The target is a response regulator receiver protein from Desulfonatronospira.

Target sequence: MTTSQVLFISTEDHDEQVQNMLVDYGVQVTKISSMQELKEPETKGEYSIVFLDLDLPCVSNNSIYWLRKMTGQAWIIGLSSKRYHPELKESMRSDIFAVLGKPAHSRELQYCLHSLFDLQDG

Starting nanobody, numbered sequentially along the chain: QVQLQESGGGLVQAGGSLRLSCAASGSSSVIFNMGWYRQAPGKLRELVAAIDLLGNTNYADSVKGRFTISRDNAKNTVYLQMNSLKAEDTAVYYCNARAAIGSNREEYWGQGTQVTVSS

This is the structural model for those sequences.
């Protein structure tokens, strides 16, 4: 596999721990503060994995579907302060690979990353 | 590919309980979502409960508090504990799985198991 592109969509600083774990996977990381920034040429493109802060105000089933299309069908890992997301049932079932807490528990994050990178190794 | 095998359906009296199981087998894949849907005669298939890779759950409003979904990732098996059963829970229950296979997302369905709640 070529170098994977990972995208963070978050306004918080908790992503440094996740980025440190990503060093072992040899990926390129881009961080933006909102989904709207994906319309800009410098961020537009295909991504393998998106870490999406589910606490952001514009997060909905429709915006998550849009995000998946705009990123070339990226695998979406949610980051959330909540354990239950009734408003996102559709996305939780079909578009979101898994939801991690804030801060992410290291073993759960490793499990997600290992699972996804094993798929890419094929 | 993934094959799903349901078990645990049957006839039960109102107020009773049943436990459904669904085991996934097949080639190497990551099953990132498992769940149960149901379909009563003349009705559309509806989501009952779903659970992600990390144990995050979602329930239909009509079953919340009465049904509990759980999964055993080592066995690729999902369970549905159904308590306080009502006549309106009568339906064919289908196991559903969404799997990551390479870069693709695939959806799989079981053949269904009948749950009948008598009053």
């Amino acid at each position: 596999m070529t170098t994977s592109q990972v995208l963070f969509i978050s306004t918080e600083d908790h992503d440094e721990q996740v980025q440190n774990m990503l060093v072992d996977y040899g990926v390129q990381v881009t961080k933006i503060s909102s989904m709207q920034e994906l319309k800009e040429p410098e961020t537009k493109g295909e991504y393998s994995i998106v870490f999406l802060d589910l606490d952001l105000p514009c997060v909905s089933n429709n915006s998550i579907y849009w995000l998946r299309k705009m990123t070339g069908q990226a695998w979406i890992i949610g980051l959330s302060s909540k354990r239950y997301h009734p408003e996102l049932k559709e996305s939780m079932r079909s578009d979101i690979f898994a939801v991690l807490g804030k801060p992410a528990h290291s073993r759960e994050l490793q499990y997600c990353l290992h699972s996804l990178f094993d798929l890419q190794d094929g | 590919q993934v094959q799903l095998q349901e078990s645990g359906g049957g006839l039960v009296q109102a107020g009773g309980s049943l436990r459904l199981s669904c085991a996934a087998s097949g080639s190497s894949s990551v099953i990132f979502n498992m769940g149960w849907y149901r379909q009563a005669p003349g009705k559309l298939r509806e989501l009952v409960a779903a659970i992600d890779l990390l144990g995050n759950t979602n329930y239909a409003d009509s079953v919340k508090g009465r049904f509990t979904i759980s999964r055993d990732n080592a066995k690729n098996t999902v369970y549905l504990q159904m308590n306080s059963l009502k006549a309106e829970d009568t339906a064919v229950y289908y196991c559903n799985a969404r799997a990551a296979i390479g870069s693709n997302r695939e959806e799989y369905w079981g053949q269904g198991t009948q749950v009948t709640v008598s009053s």

All structures and binding effects here were computed, not measured.

## Trial 1: CDR1, CDR2 and CDR3

The F32L/N56L/R98Q/G102M variant, modelled with the target, was seemingly a far weaker binder than its parent, the starting design. In the parent, F32 lay against target W75 and F97, N56 hydrogen-bonded to the target's V99 backbone, and R98 sat near the like-charged target R93. G102 only grazed the surface. The variant had no reliable pose, and no single replacement could be blamed.

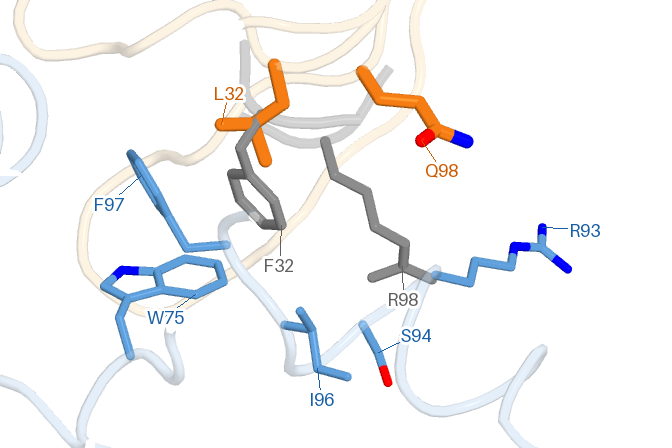
F32L and R98Q near target W75, R93 and F97, with old side chains gray, new ones orange and target residues blue. Here and below, any dashes link polar atoms that lie close in one sampled model; the description keeps to bonds found in a majority of the models.

## Trial 2: positions 32 and 54

Predicted binding under F32W and L54Y was severely impaired. The parent's L54 nestled among target A98, L100, E108 and C112. Larger rings there and at position 32 may have crowded the interface, but no trustworthy complex emerged to show it.

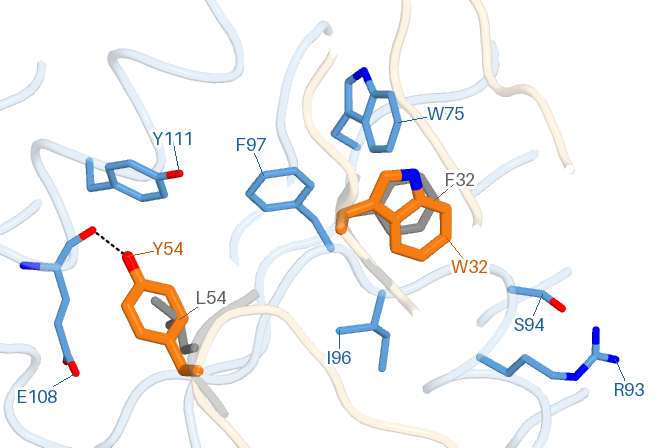
L54Y and F32W with target W75, F97, E108 and Y111.

## Trial 3: position 52

D52G, compared with the parent, was predicted to reduce affinity sharply. Glycine removed the CDR2 side chain that hydrogen-bonded to the backbone of target V99, and the pose became uncertain. This particular parent apparently relied on the aspartate, for that bond or for loop shape.

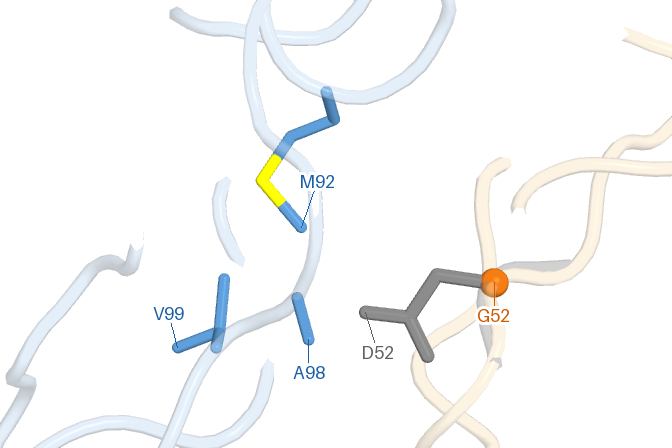
D52G, laid onto the parent's pose, with target M92, A98 and V99.

## Trial 4: CDR2 and CDR3

Together, D52G, L54F, A100R and I101R greatly weakened computed affinity, leaving no dependable pose. Binder A100 had rested on target W75 and L119, an awkward place for a long, charged arginine, while I101 had no lasting contact. Since D52G had sufficed for such a loss, little could be learned about the others.

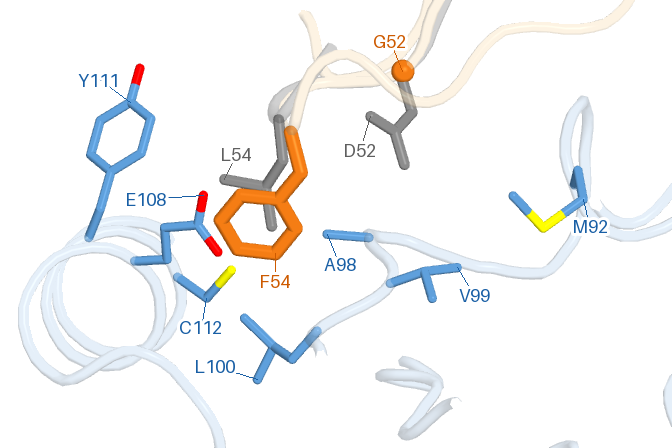
L54F and D52G, laid onto the parent's pose, with target V99, L100, E108 and C112.

## Trial 5: position 59

With Y59A swapped in, the nanobody was predicted to bind much like the parent, which was kept. Y59 had used its backbone to hydrogen-bond to target K89, whereas alanine merely brushed target Y84. Neither the ring nor that bond seemed essential.

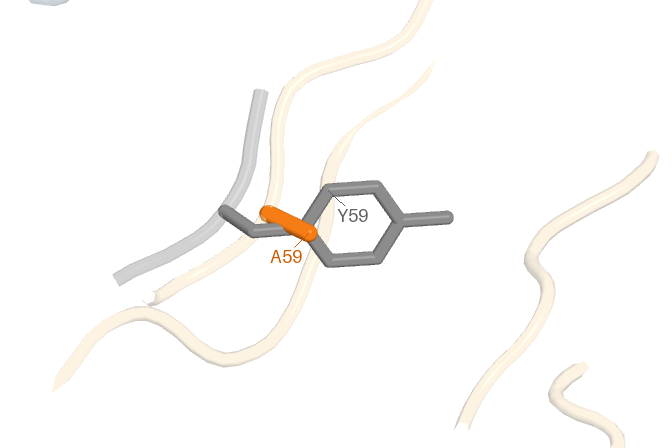
Y59A, with no target residue near enough to draw.

## Trial 6: positions 30 and 52

The modelled V30Y/D52N variant was seemingly a much weaker binder. V30 had occupied a largely hydrophobic patch of target F97, S115 and L119. Tyrosine may have been too bulky, or asparagine a poor substitute for the aspartate facing target V99; without a credible pose, the question stayed open.

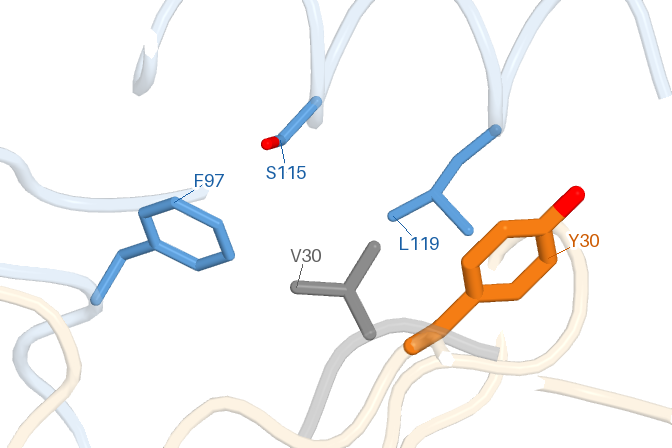
V30Y, laid onto the parent's pose, with target F97, S115 and L119.

## Trial 7: CDR2 and CDR3

Binding under L53V, N56T, A100L and S103T was predicted to be heavily impaired. Binder V53 still met target F97 and Y111, and binder L100 still met target W75 and L119. T56 touched target V99 without the asparagine's hydrogen bond, and T103 lost the serine's glancing contact with target W75. These modest changes did not clearly explain so large a drop.

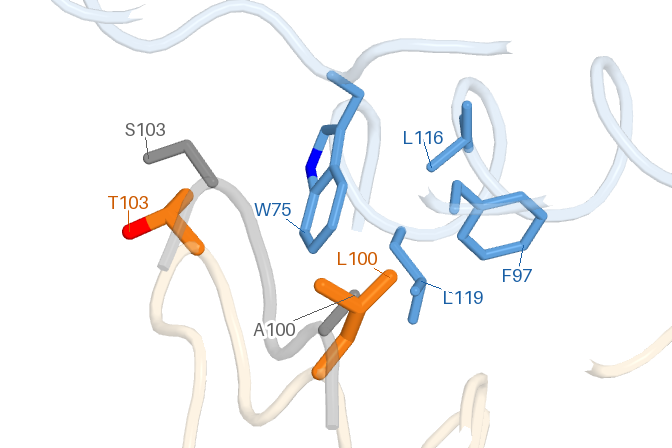
A100L and S103T with target W75, F97 and L119.

## Trial 8: positions 52, 53, 98 and 105

D52S, L53W, R98H and R105D were predicted to reduce affinity drastically. R105 had been close to the positive target R68, so aspartate might have seemed a natural partner. However, the arginine also packed against target W75 and hydrogen-bonded to the Q73 and A74 backbone, which a short acid could hardly reproduce. With CDR2 also altered and no reliable pose, the cause was unresolved.

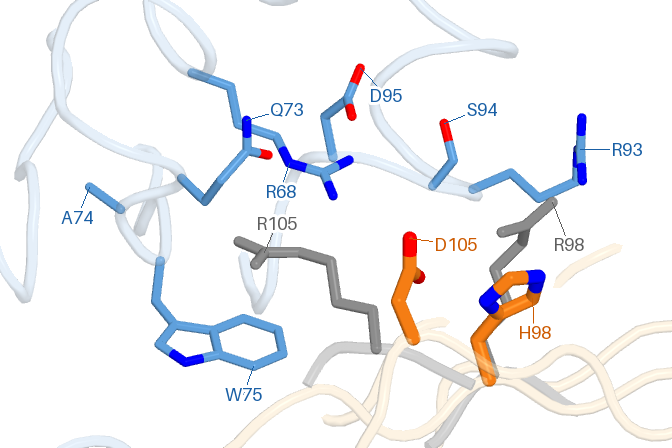
R105D and R98H, laid onto the parent's pose, with target R68, W75 and R93.

## Trial 9: all three CDRs

The combination of V30S, F32W, L54I and N104D markedly weakened predicted affinity and gave no convincing complex. Serine offered less hydrophobic surface to target F97 and L119, isoleucine reshaped the side chain beside target L100, and N104 had only skimmed target W75. Both F32W variants had now fared poorly, though neither isolated that replacement.

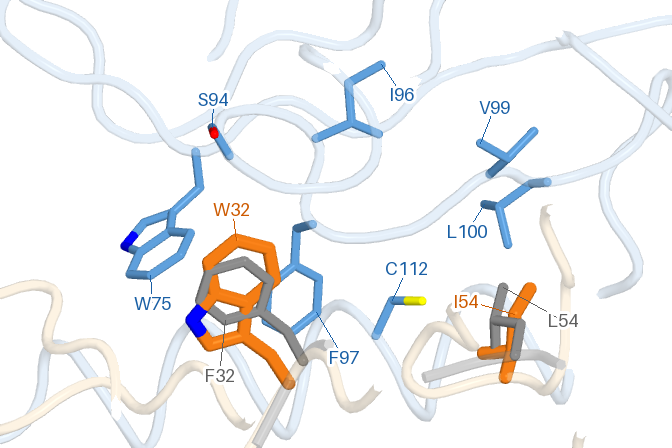
L54I and F32W with target W75, F97, L100 and C112.

## Trial 10: positions 98 and 103

Swapping in R98Y and S103R gave a stronger predicted binder, which became the parent. Y98 kept the packing against target R93 and S94 without the like charge. R103 reached much further than serine, hydrogen-bonding to the backbone of target Y47 and G72. Either replacement could have driven the gain. Elsewhere, binder F32 added contacts with target S94 and I96, while binder R105 lost its bond to target Q73.

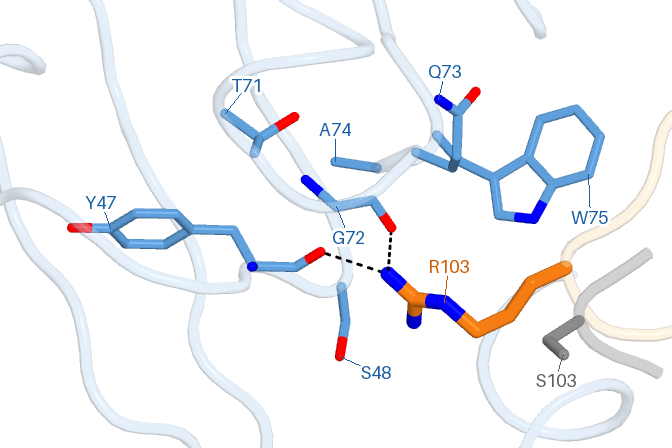
S103R with target Y47, G72 and W75.

## Trial 11: position 105

The R105K variant, modelled in the complex, was seemingly a stronger binder and was carried forward. Like the arginine, lysine lay on target W75, bonded to the S94 backbone and remained near R68. It gave up the R68 packing and the A74 bond but formed a salt bridge with target D95, a plausible source of the improvement. Target R93 also gained contacts with binder L47, A50 and N96, while losing a salt bridge to binder E107.

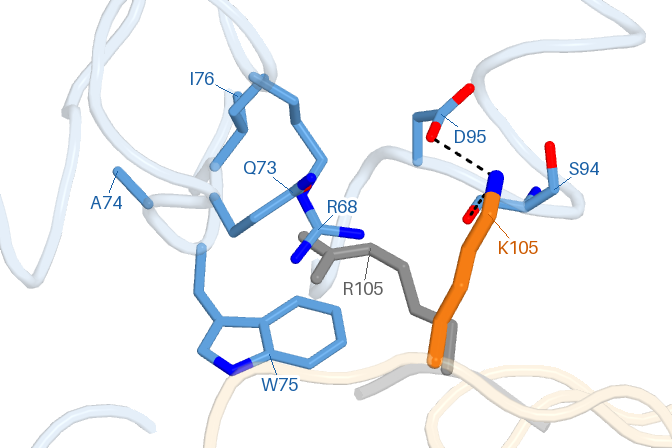
R105K with target R68, W75, S94 and D95.

## Trial 12: positions 30 and 58

Predicted binding under V30I and N58D was essentially preserved, and the parent stayed. I30 covered the same target residues as valine: F97, S115 and L119. D58 added a salt bridge to the existing packing with target K89. Lost hydrogen bonds, from binder K64 to target Y84 and binder N73 to target Y111, may have offset it.

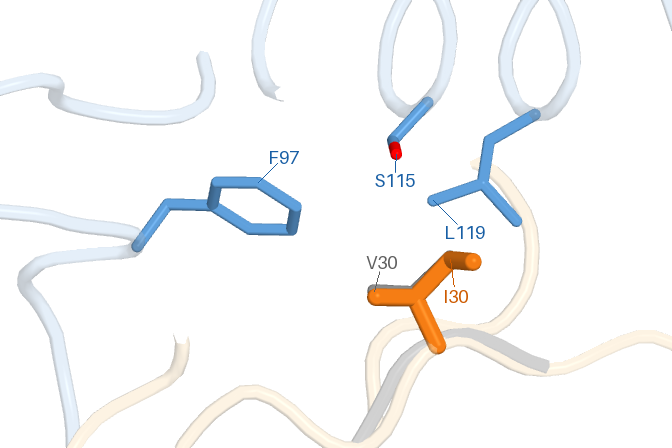
V30I with target F97, S115 and L119.

## Trial 13: position 33

N33H was predicted to leave affinity about the same and was not kept. Histidine still leaned on target R93 but lacked this CDR1 asparagine's hydrogen bonds to R93 and the M92 backbone. Binder E107 regained its salt bridge with target R93, perhaps compensating. The bond from binder D52 to target V99 also vanished, hinting that it was dispensable in this background.

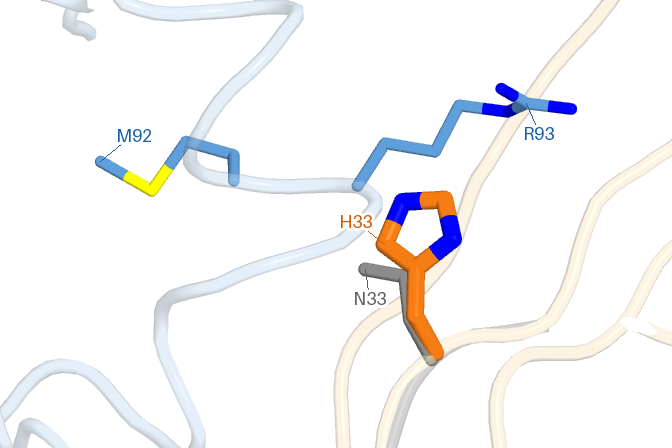
N33H with target M92 and R93.

## Trial 14: positions 33 and 102

N33L with G102F weakened computed affinity severely, and no pose could be trusted. Leucine could not make the asparagine's hydrogen bonds, but histidine had shed those harmlessly. Its nonpolar character beside target R93 may have mattered, or phenylalanine may have distorted CDR3 where the G102 backbone bonded to target W75.

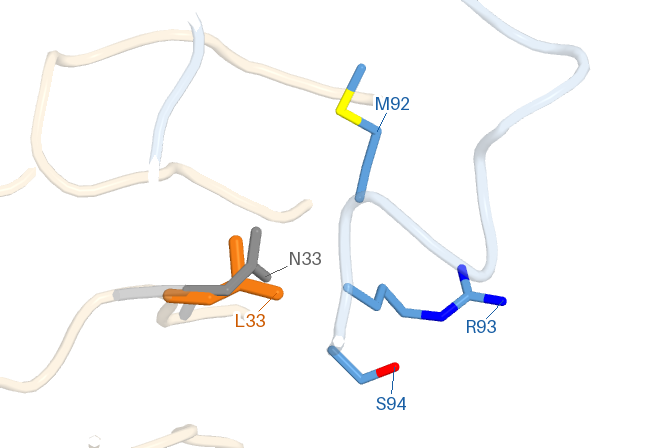
N33L with target M92, R93 and S94.

## Trial 15: CDR1 and CDR2

With S28G, V30I, D52G and N58D swapped in, the nanobody became a stronger predicted binder, and all were kept. I30 held the patch at target F97, D58 formed its salt bridge with target K89, and neither glycine made steady contact. Binder A100 gained target F97, while L54 left target C112 and both position 52 and N56 lost their bonds to target V99.

The contacts did not readily explain the gain. V30I and N58D had been neutral as a pair, pointing to one or both glycines, perhaps through loop flexibility and in concert with that pair. D52G, so damaging in the starting design, was accommodated here.

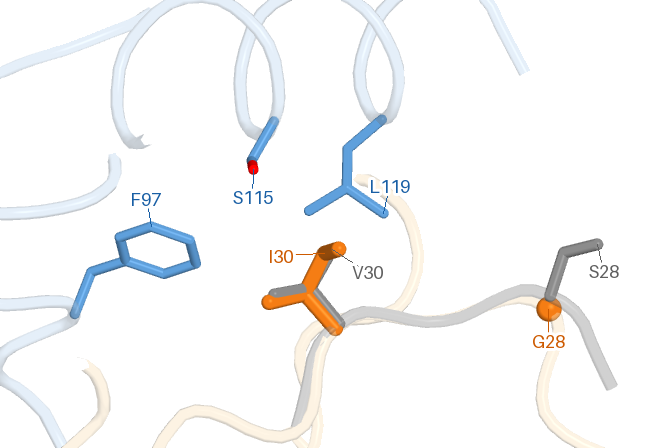
V30I and S28G with target F97, S115 and L119.

## The resulting design

The best design came from trial 15 and carried S28G, V30I, D52G, N58D, R98Y, S103R and R105K. Its modelled interface was confident, and it was predicted to bind far better than the start.

Final sequence: QVQLQESGGGLVQAGGSLRLSCAASGSGSIIFNMGWYRQAPGKLRELVAAIGLLGNTDYADSVKGRFTISRDNAKNTVYLQMNSLKAEDTAVYYCNAYAAIGRNKEEYWGQGTQVTVSS

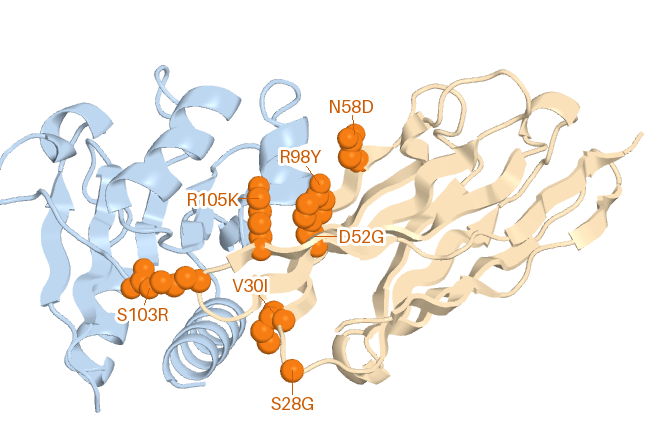
The final complex, with the target pale blue, the binder pale orange and side chains that differ from the start as orange spheres.

## What the target wants

The predictions favored hydrophobic cover for target W75, F97, L100, Y111 and L119: valine or isoleucine at binder position 30, phenylalanine at 32, leucines at 53 and 54, and alanine at 100. Larger side chains there, apart from I30, appeared only in poorly performing combinations, so they warrant caution without being individually ruled out.

Around target R93, the models favored uncharged polar or aromatic partners: asparagine or histidine at binder 33, asparagine at 96 and tyrosine at 98. In CDR3 they favored arginine at 103 to reach the target's loop backbone, lysine at 105 to pair with target D95, and retaining glycine at 102. Aspartate at 58 complemented target K89, though without a demonstrated benefit of its own.

The predictions argued against combining leucine at 33 with a bulky 102, and against removing D52 without regard to the rest of the binder, since glycine there was favored only alongside the other replacements.